A loop phenylalanine, flanked in the fold by a methionine and a tyrosine, marked the site where a nanobody was modelled on its target, a putative short chain dehydrogenase from Pseudomonadota. All structures, and all gains or losses in binding, were computed rather than measured.

Target sequence: MGAFTGKTVLILGGSRGIGAAIVRRFVTDGANVRFTYAGSKDAAEHLAQETGATAVFTDSADRDAVIDVVRKSGALDILVVNAGIGVFGEALELNADDIDRLFKINIHAPYHASVEAARQMPEGGRILIIGSVNGDRMPVAGMAAYAASKSALQGMARGLARDFGPAWDHHQRRPARAN

Starting nanobody: QVQLQESGGGLVMTGGSLRLSCAVSGRIDDDYAVAWFRQAPGKEREFVSGMDWDNGRTYSADSVKDRFTISRDKTKNTVYLQMNSLKPEDTAVYYCAANEVLSFESLFLPGGYAYWGQGTQVTVSS

Predicted starting complex, target first:
């Protein structure tokens, strides 16, 4: 029996990269896994076929869709928040709609998903927000909105840990661990 | 598995132009990024220009953004770097790199790339 047999896991942003690796690890450890995707349908379908995990199309910029996919996960034992996008360019020339979309995906979706998960999560449940850049340094100019969104996640993790108690605090801002 | 081979380097005069090519063998999925890095003697490898393989969105270091253009030809499975208005400080070994996109900021760092070519020398003389 795997370490997560009988556990339900939802991964936001699970179709490729780190997200896909997390999906594979939880499935290998016996979990019932659902994961979301928005832009990599072929990768998501392949991963679902490979692992038996359930792929769910969810545009993370759509608040109601994000809340809905969390609600439909039922007694959710683990939420992993990995979805995110980047926007690059000179601040005076960037499209405002692209910036608004970045904030919806990188800030609003993590917040609303975490709060909704907390409403239904059994005792001992975990919310894991995947961090990316140590020290918040940007390697090139043109990433101010992206950097702001990553800083917002740090404050959000601290605030939600205060709101939901110590059991949530140990896993905020860290890569997911597979056992 | 992805293998990369650069070509097109050489000696060029200040103000000149050069086009680098990177032939990619193996499958590049839609979620890959490709990039050019360069390394001058005694310096660390630095980001030059990169591209999202699927949608063609490009990113360039400030020092080259008005002079260098990354592009690709999906039918030839090839990445290009068009280098215009070359300066002596552009002298370096230029490397092609590729990886699945893991995070946005990793696109700009050598540590974000798993697959590398052998490099091609570009020398800009005064």
């Amino acid at each position: 029996m795997g370490a997560f047999t009988g556990k339900t896991v939802l991964i936001l942003g699970g179709s490729r990269g780190i997200g896909a690796a997390i999906v594979r690890r939880f499935v290998t450890d016996g979990a019932n896994v659902r994961f979301t995707y928005a832009g990599s349908k072929d990768a998501a379908e392949h991963l679902a076929q490979e692992t038996g995990a359930t792929a769910v199309f969810t545009d993370s910029a759509d608040r109601d869709a994000v809340i809905d996919v969390v609600r439909k996960s039922g007694a959710l034992d683990i939420l992993v928040v990995n979805a995110g996008i980047g926007v690059f360019g000179e601040a005076l020339e960037l499209n405002a709609d692209d910036i608004d979309r970045l904030f919806k995906i990188n800030i609003h979706a993590p917040y609303h998903a975490s709060v909704e998960a907390a409403r239904q999560m059994p005792e001992g449940g975990r919310i894991l927000i995947i961090g990316s850049v140590n020290g918040d340094r940007m390697p090139v100019a043109g990433m101010a909105a992206y950097a702001a969104s990553k800083s917002a996640l740090q404050g959000m993790a601290r605030g939600l840990a205060r709101d939901f108690g110590p059991a949530w605090d140990h896993h905020q801002r860290r890569p997911a661990r597979a056992n | 598995q992805v293998q990369l081979q650069e070509s097109g380097g050489g000696l060029v005069m200040t103000g000149g132009s050069l086009r680098l090519s990177c032939a990619v063998s193996g499958r590049i999925d839609d979620d890959y990024a490709v990039a050019w890095f360069r390394q001058a003697p005694g310096k660390e490898r630095e980001f030059v220009s990169g591209m999202d393989w699927d949608n063609g969105r490009t990113y360039s270091a400030d020092s080259v953004k008005d002079r260098f253009t990354i592009s690709r030809d999906k039918t030839k499975n090839t990445v290009y770097l068009q280098m215009n208005s070359l300066k002596p400080e552009d002298t370096a070994v230029y490397y092609c790199a590729a990886n699945e996109v893991l995070s946005f900021e990793s696109l700009f760092l050598p540590g974000g790339y798993a697959y590398w070519g052998q490099g091609t020398q570009v020398t800009v003389s005064s």

Residues were numbered sequentially along each chain, not by an antibody convention. In the starting model, binder F104 and F108 of CDR3 both lay against target F88 and M143. Binder E105 hydrogen-bonded to target S132 and Y146, while binder K65 formed a salt bridge with target E90. Each mutant was built on and compared with the reference, the best design up to that point, and its substitutions were carried forward only where stated.

L102→F/F104→Y/F108→Y gave a poorer predicted binder than the starting design. The two original phenylalanines had covered a largely nonpolar target surface that included V87, F88, P139 and M143. The mutant could not be placed with confidence, so a penalty for burying the added hydroxyls was only an inference.

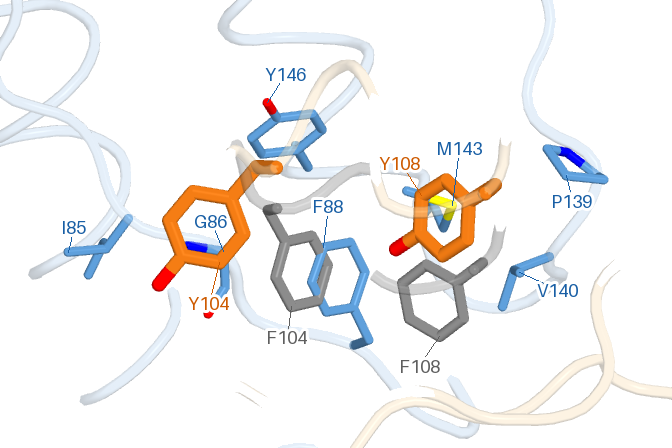
F104→Y and F108→Y beside target F88, M143 and Y146, with old side chains in gray, new ones in orange and target residues in blue. In every panel, a dashed line is a polar contact in that particular model; the text goes by what most predictions agree on, which may be fewer bonds.

With D30→S/F104→M/L109→I, computed binding went down. Binder D30 had grazed target R16, and binder L109 had rested on target P139. No reliable pose emerged, but a flexible methionine may have been a poor substitute for the flat ring at 104.

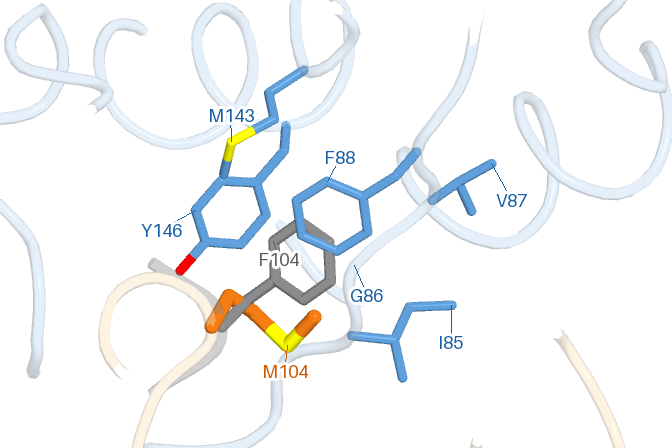
F104→M among target V87, F88, M143 and Y146.

Y59→H/F104→L/F108→L was expected to be a weaker binder. All three original rings had contacted target F88. Leucine preserves hydrophobicity with less surface, which may have left this patch underfilled, although the new arrangement was uncertain.

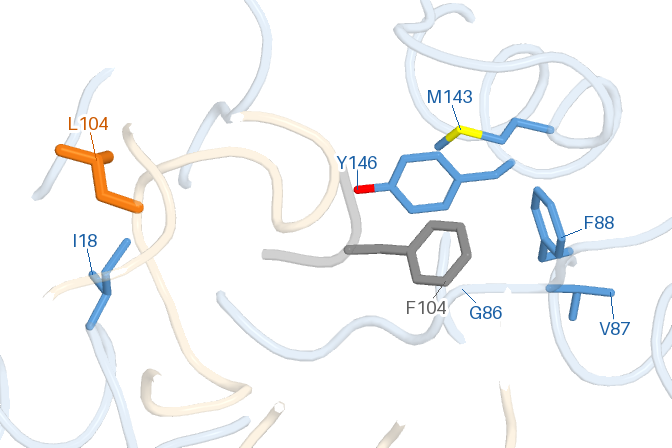
F104→L, overlaid on the reference pose, near target V87, F88 and Y146.

Y59→W/F104→W/F108→Y lowered computed binding. The same three positions around target F88 stayed aromatic but grew larger and gained polar atoms at 104 and 108, and the model settled on no clear pose. Aromatic character alone was apparently insufficient.

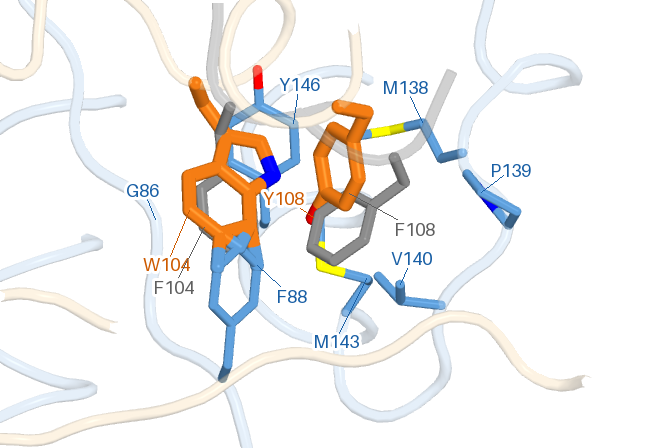
F104→W and F108→Y with target F88, P139, M143 and Y146.

D31→G/R57→K/L102→Q gave a better predicted binder and became the reference. Before and after, these positions made only glancing contact with target R16, G86 and I18, respectively. Elsewhere, binder D54 in CDR2 gained a salt bridge to target R16 and a hydrogen bond to target S40. The substitutions may have helped indirectly by letting the loops resettle, but none could be credited individually.

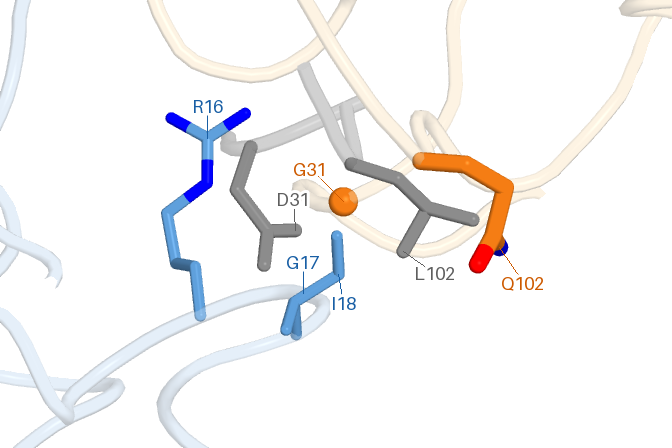
L102→Q and D31→G near target R16, G17 and I18.

Computed binding fell sharply with Y59→P/F108→I/L109→V. The original side chains had together covered target F88, P139, V140 and M143. No dependable pose remained; smaller side chains probably reached less of this surface, and proline could also have distorted the backbone.

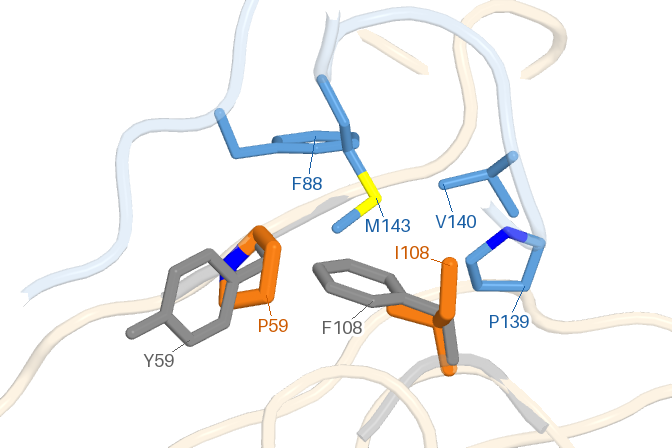
F108→I and Y59→P, overlaid on the reference pose, beside target F88, P139, V140 and M143.

K57→F/Q102→I was expected to be a much weaker binder. Both polar residues had only brushed the target, at G86 and I18, and the mutant with hydrophobic replacements could not be positioned reliably. Such sparse contacts did not explain the size of the loss.

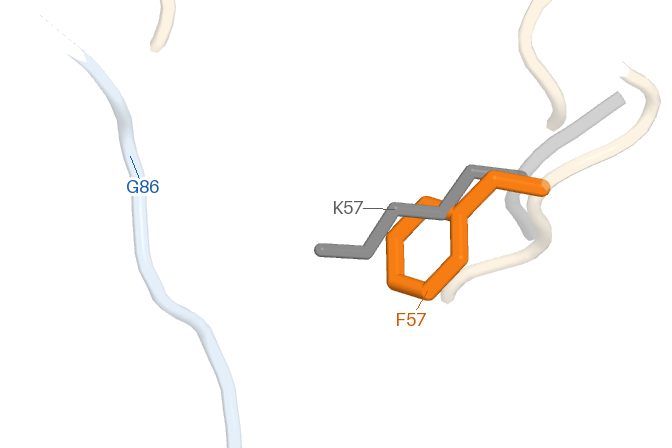
K57→F, overlaid on the reference pose, near target G86.

With D30→Y/N55→D, computed binding went up, and both substitutions were kept. Whereas binder D30 had skimmed target R16, the tyrosine lay against target D42, A43 and H46, giving CDR1 a contact with a helix. Position 55 had no persistent target contact in either form, and binder D54 lost its hydrogen bond to target S40. The added packing plausibly outweighed that loss, though an indirect contribution from D55 was not excluded.

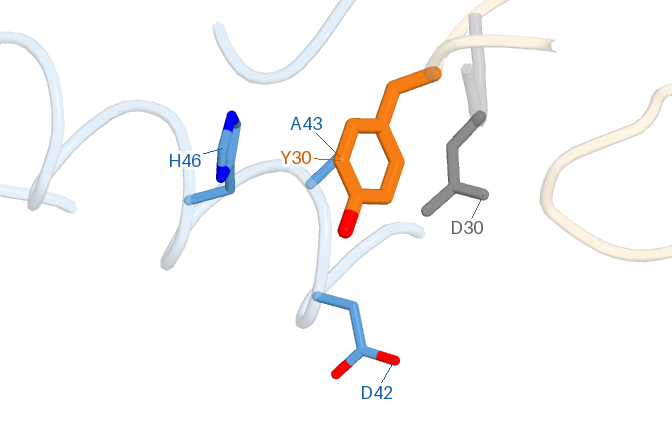
D30→Y beside target D42, A43 and H46, with the earlier binder overlaid on the new pose.

G31→L/F104→G made a far poorer predicted binder, with no trustworthy pose. Glycine removed the whole ring that had met target G86, V87, F88, M143 and Y146, presumably leaving a gap. Leucine meanwhile added bulk near target R16.

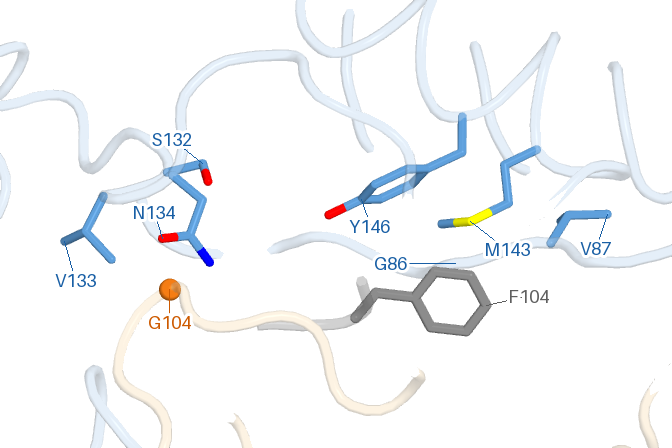
F104→G, overlaid on the reference pose, among target G86, V87, M143 and Y146.

D54→H/F108→R reduced computed binding greatly. It removed the carboxylate paired with target R16 and put a positive charge where a ring had covered target F88, P139, V140 and M143. Either change could have been costly, and the uncertain model did not distinguish them.

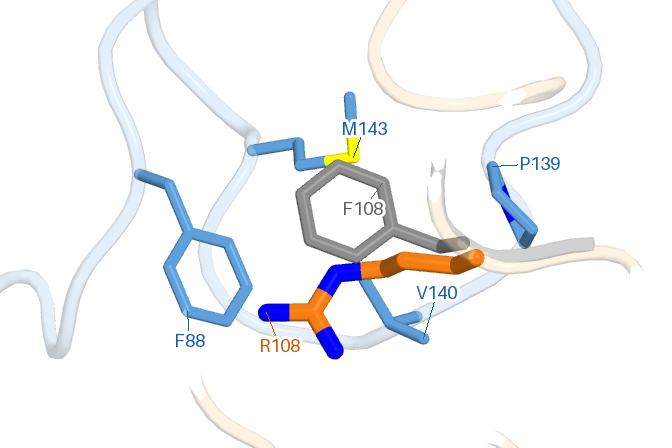
F108→R, overlaid on the reference pose, facing target F88, P139, V140 and M143.

For F104→T/F108→I/L109→I, much weaker binding was predicted. All three positions had contributed to the nonpolar contact spanning target F88 to P139. Their replacements branch close to the backbone and may have lacked the necessary reach or shape, but new contacts could not be assigned.

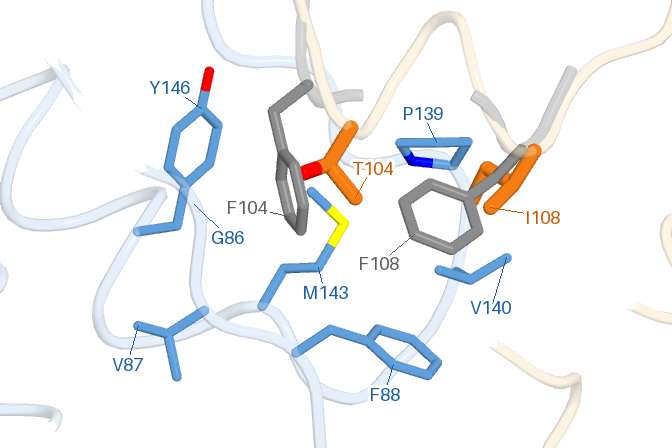
F104→T and F108→I, overlaid on the reference pose, near target F88, P139 and M143.

E100→S/F104→W/E105→I was a much poorer predicted binder. Binder E100 had lightly touched target G17, while binder E105 had hydrogen-bonded to target S132 and Y146. An isoleucine side chain cannot make those bonds, and tryptophan may have crowded the adjacent position, although the pose was too uncertain to show this.

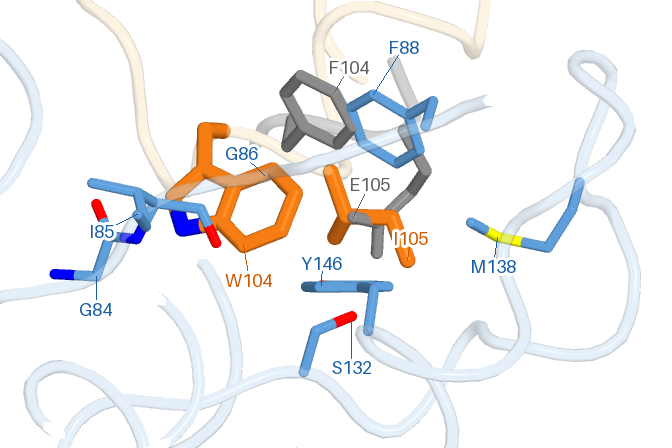
F104→W and E105→I with target F88, S132 and Y146.

Computed binding went down with D54→W/E100→N. The salt bridge from position 54 to target R16 disappeared and tryptophan found no lasting partner, while position 100 still only grazed target G17. Binder E105 shifted its packing from target P139 to M143, and binder D62 and L109 gained contacts with target E90 and V140, respectively. These additions apparently did not offset the lost charge pair.

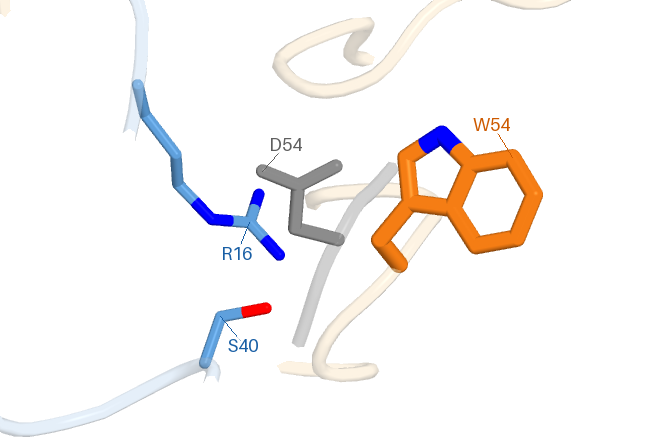
D54→W near target R16 and S40.

D54→Q/L109→T was expected to be a weaker binder. Glutamine still reached target R16, but through a hydrogen bond instead of a salt bridge, and threonine retained the contact with target P139. This again suggested that negative charge at 54 mattered, though the smaller, more polar residue at 109 could have contributed.

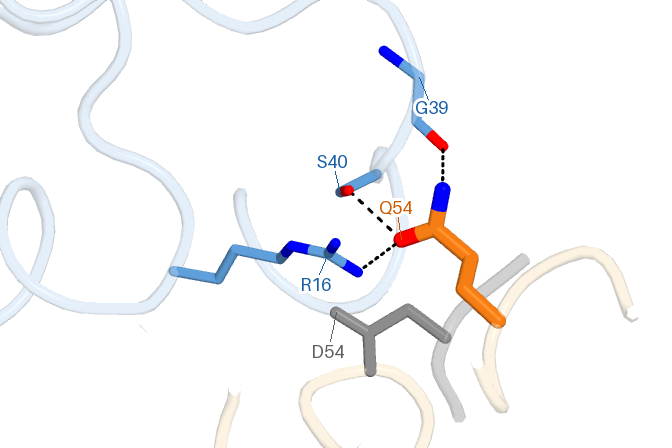
D54→Q beside target R16, G39 and S40.

Q102→L/S103→Y/F104→Y brought a steep drop in computed binding and left the pose unresolved. Leucine restored the starting residue near target I18, and binder S103 had made no consistent target contact. A bulky ring at 103 or an extra hydroxyl at 104 may have disturbed the seating of CDR3.

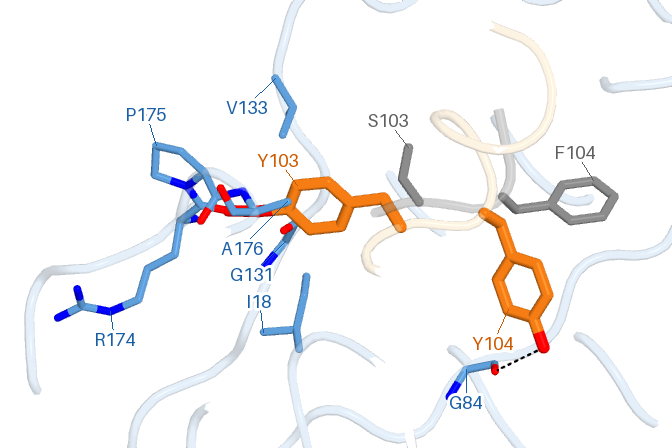
F104→Y and S103→Y with target I18, G84, V133 and P175.

G31→L/D54→R/E105→R yielded a far poorer predicted binder. Arginine replaced both the aspartate paired with target R16 and the glutamate bonded to target S132 and Y146. Repulsion at the first site and a poor fit at the second were plausible, but no convincing complex was obtained.

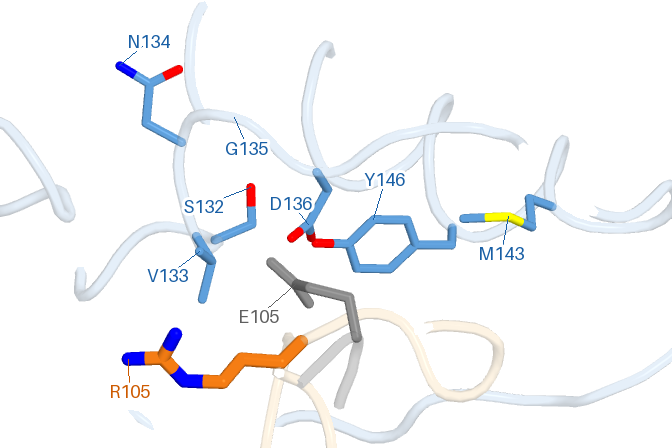
E105→R, overlaid on the reference pose, near target S132, N134 and Y146.

With D54→E/S103→N/F104→Q, computed binding went down substantially. Position 54 kept the charge that had engaged target R16, on a longer side chain, whereas a polar amide replaced the ring beside target F88. Lost nonpolar packing seemed the likelier cause, though the placement was uncertain and the substitutions were not separated.

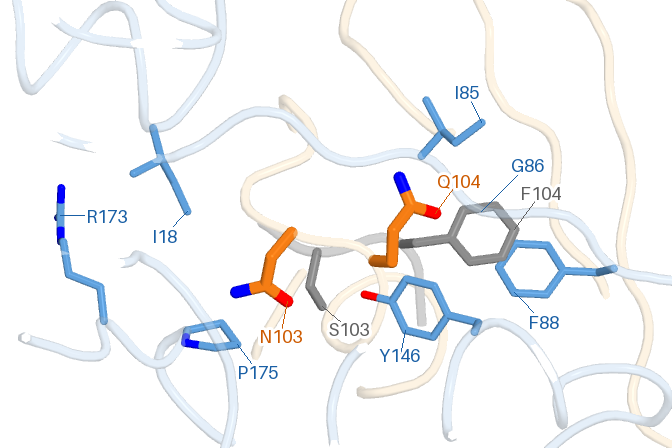
F104→Q and S103→N near target G86, F88 and Y146.

Y30→D/W53→L/G111→D was expected to be a stronger binder and became the reference. Tyrosine had lain against target D42, A43 and H46. The restored D30 instead made a backbone hydrogen bond with target S40 and bonded to the backbone of target K41, D42 and A43. Exposed amides at the start of a helix suit a carboxylate, which may have compensated for the like charge of target D42 nearby. Binder D29 also gained contact with target A43, and binder D54 with target G39 and the S40 backbone. Positions 53 and 111 had no stable target contacts before or after. Because D30 had lacked these bonds in the starting design, its value probably depended on the other substitutions.

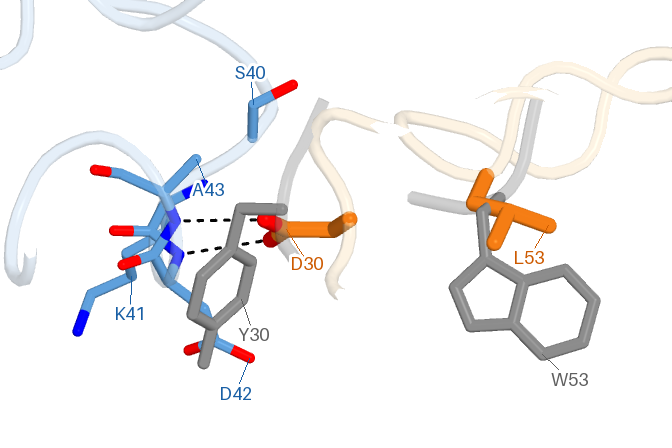
Y30→D and W53→L with target S40, K41, D42 and A43, the earlier binder overlaid on the new pose.

This mutant was the best design overall and a far better predicted binder than the start, with an interface modelled at moderate confidence. It carried D31→G/W53→L/N55→D/R57→K/L102→Q/G111→D, position 30 having returned to aspartate.

Final nanobody: QVQLQESGGGLVMTGGSLRLSCAVSGRIDDGYAVAWFRQAPGKEREFVSGMDLDDGKTYSADSVKDRFTISRDKTKNTVYLQMNSLKPEDTAVYYCAANEVQSFESLFLPDGYAYWGQGTQVTVSS

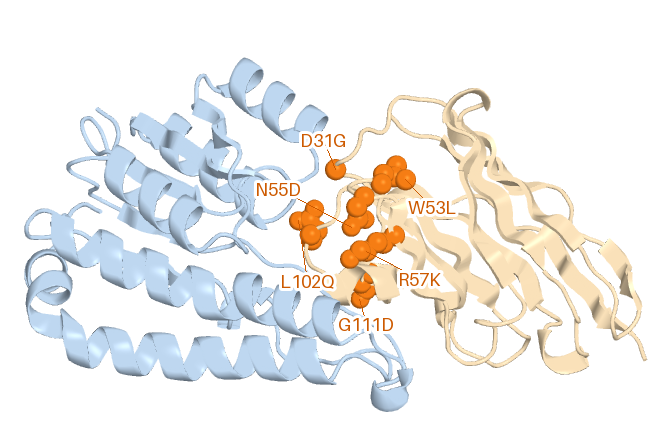
The final complex, with the target in pale blue, the binder in pale orange and side chains that differ from the start as orange spheres.

The predictions favored a nonpolar center with mostly acidic contacts around it. At the center, phenylalanines at binder 104 and 108 covered the target surface around F88 and M143, supported by tyrosine at 59, leucine at 109 and a glutamate at 105 that hydrogen-bonded to target Y146. Around them, binder aspartates at 52 and 54 paired with target R16, an aspartate at 30 met the start of the target helix at K41, and a lysine at 65 paired with target E90 and E93.

The predictions disfavored shrinking, enlarging or adding polarity to the two phenylalanines, removing the negative charge at 54 or 105, and placing hydrophobic residues at 57 and 102 together, although each change was tested only in combination with others. Computed binding improved only when peripheral positions changed and the central contacts were left intact.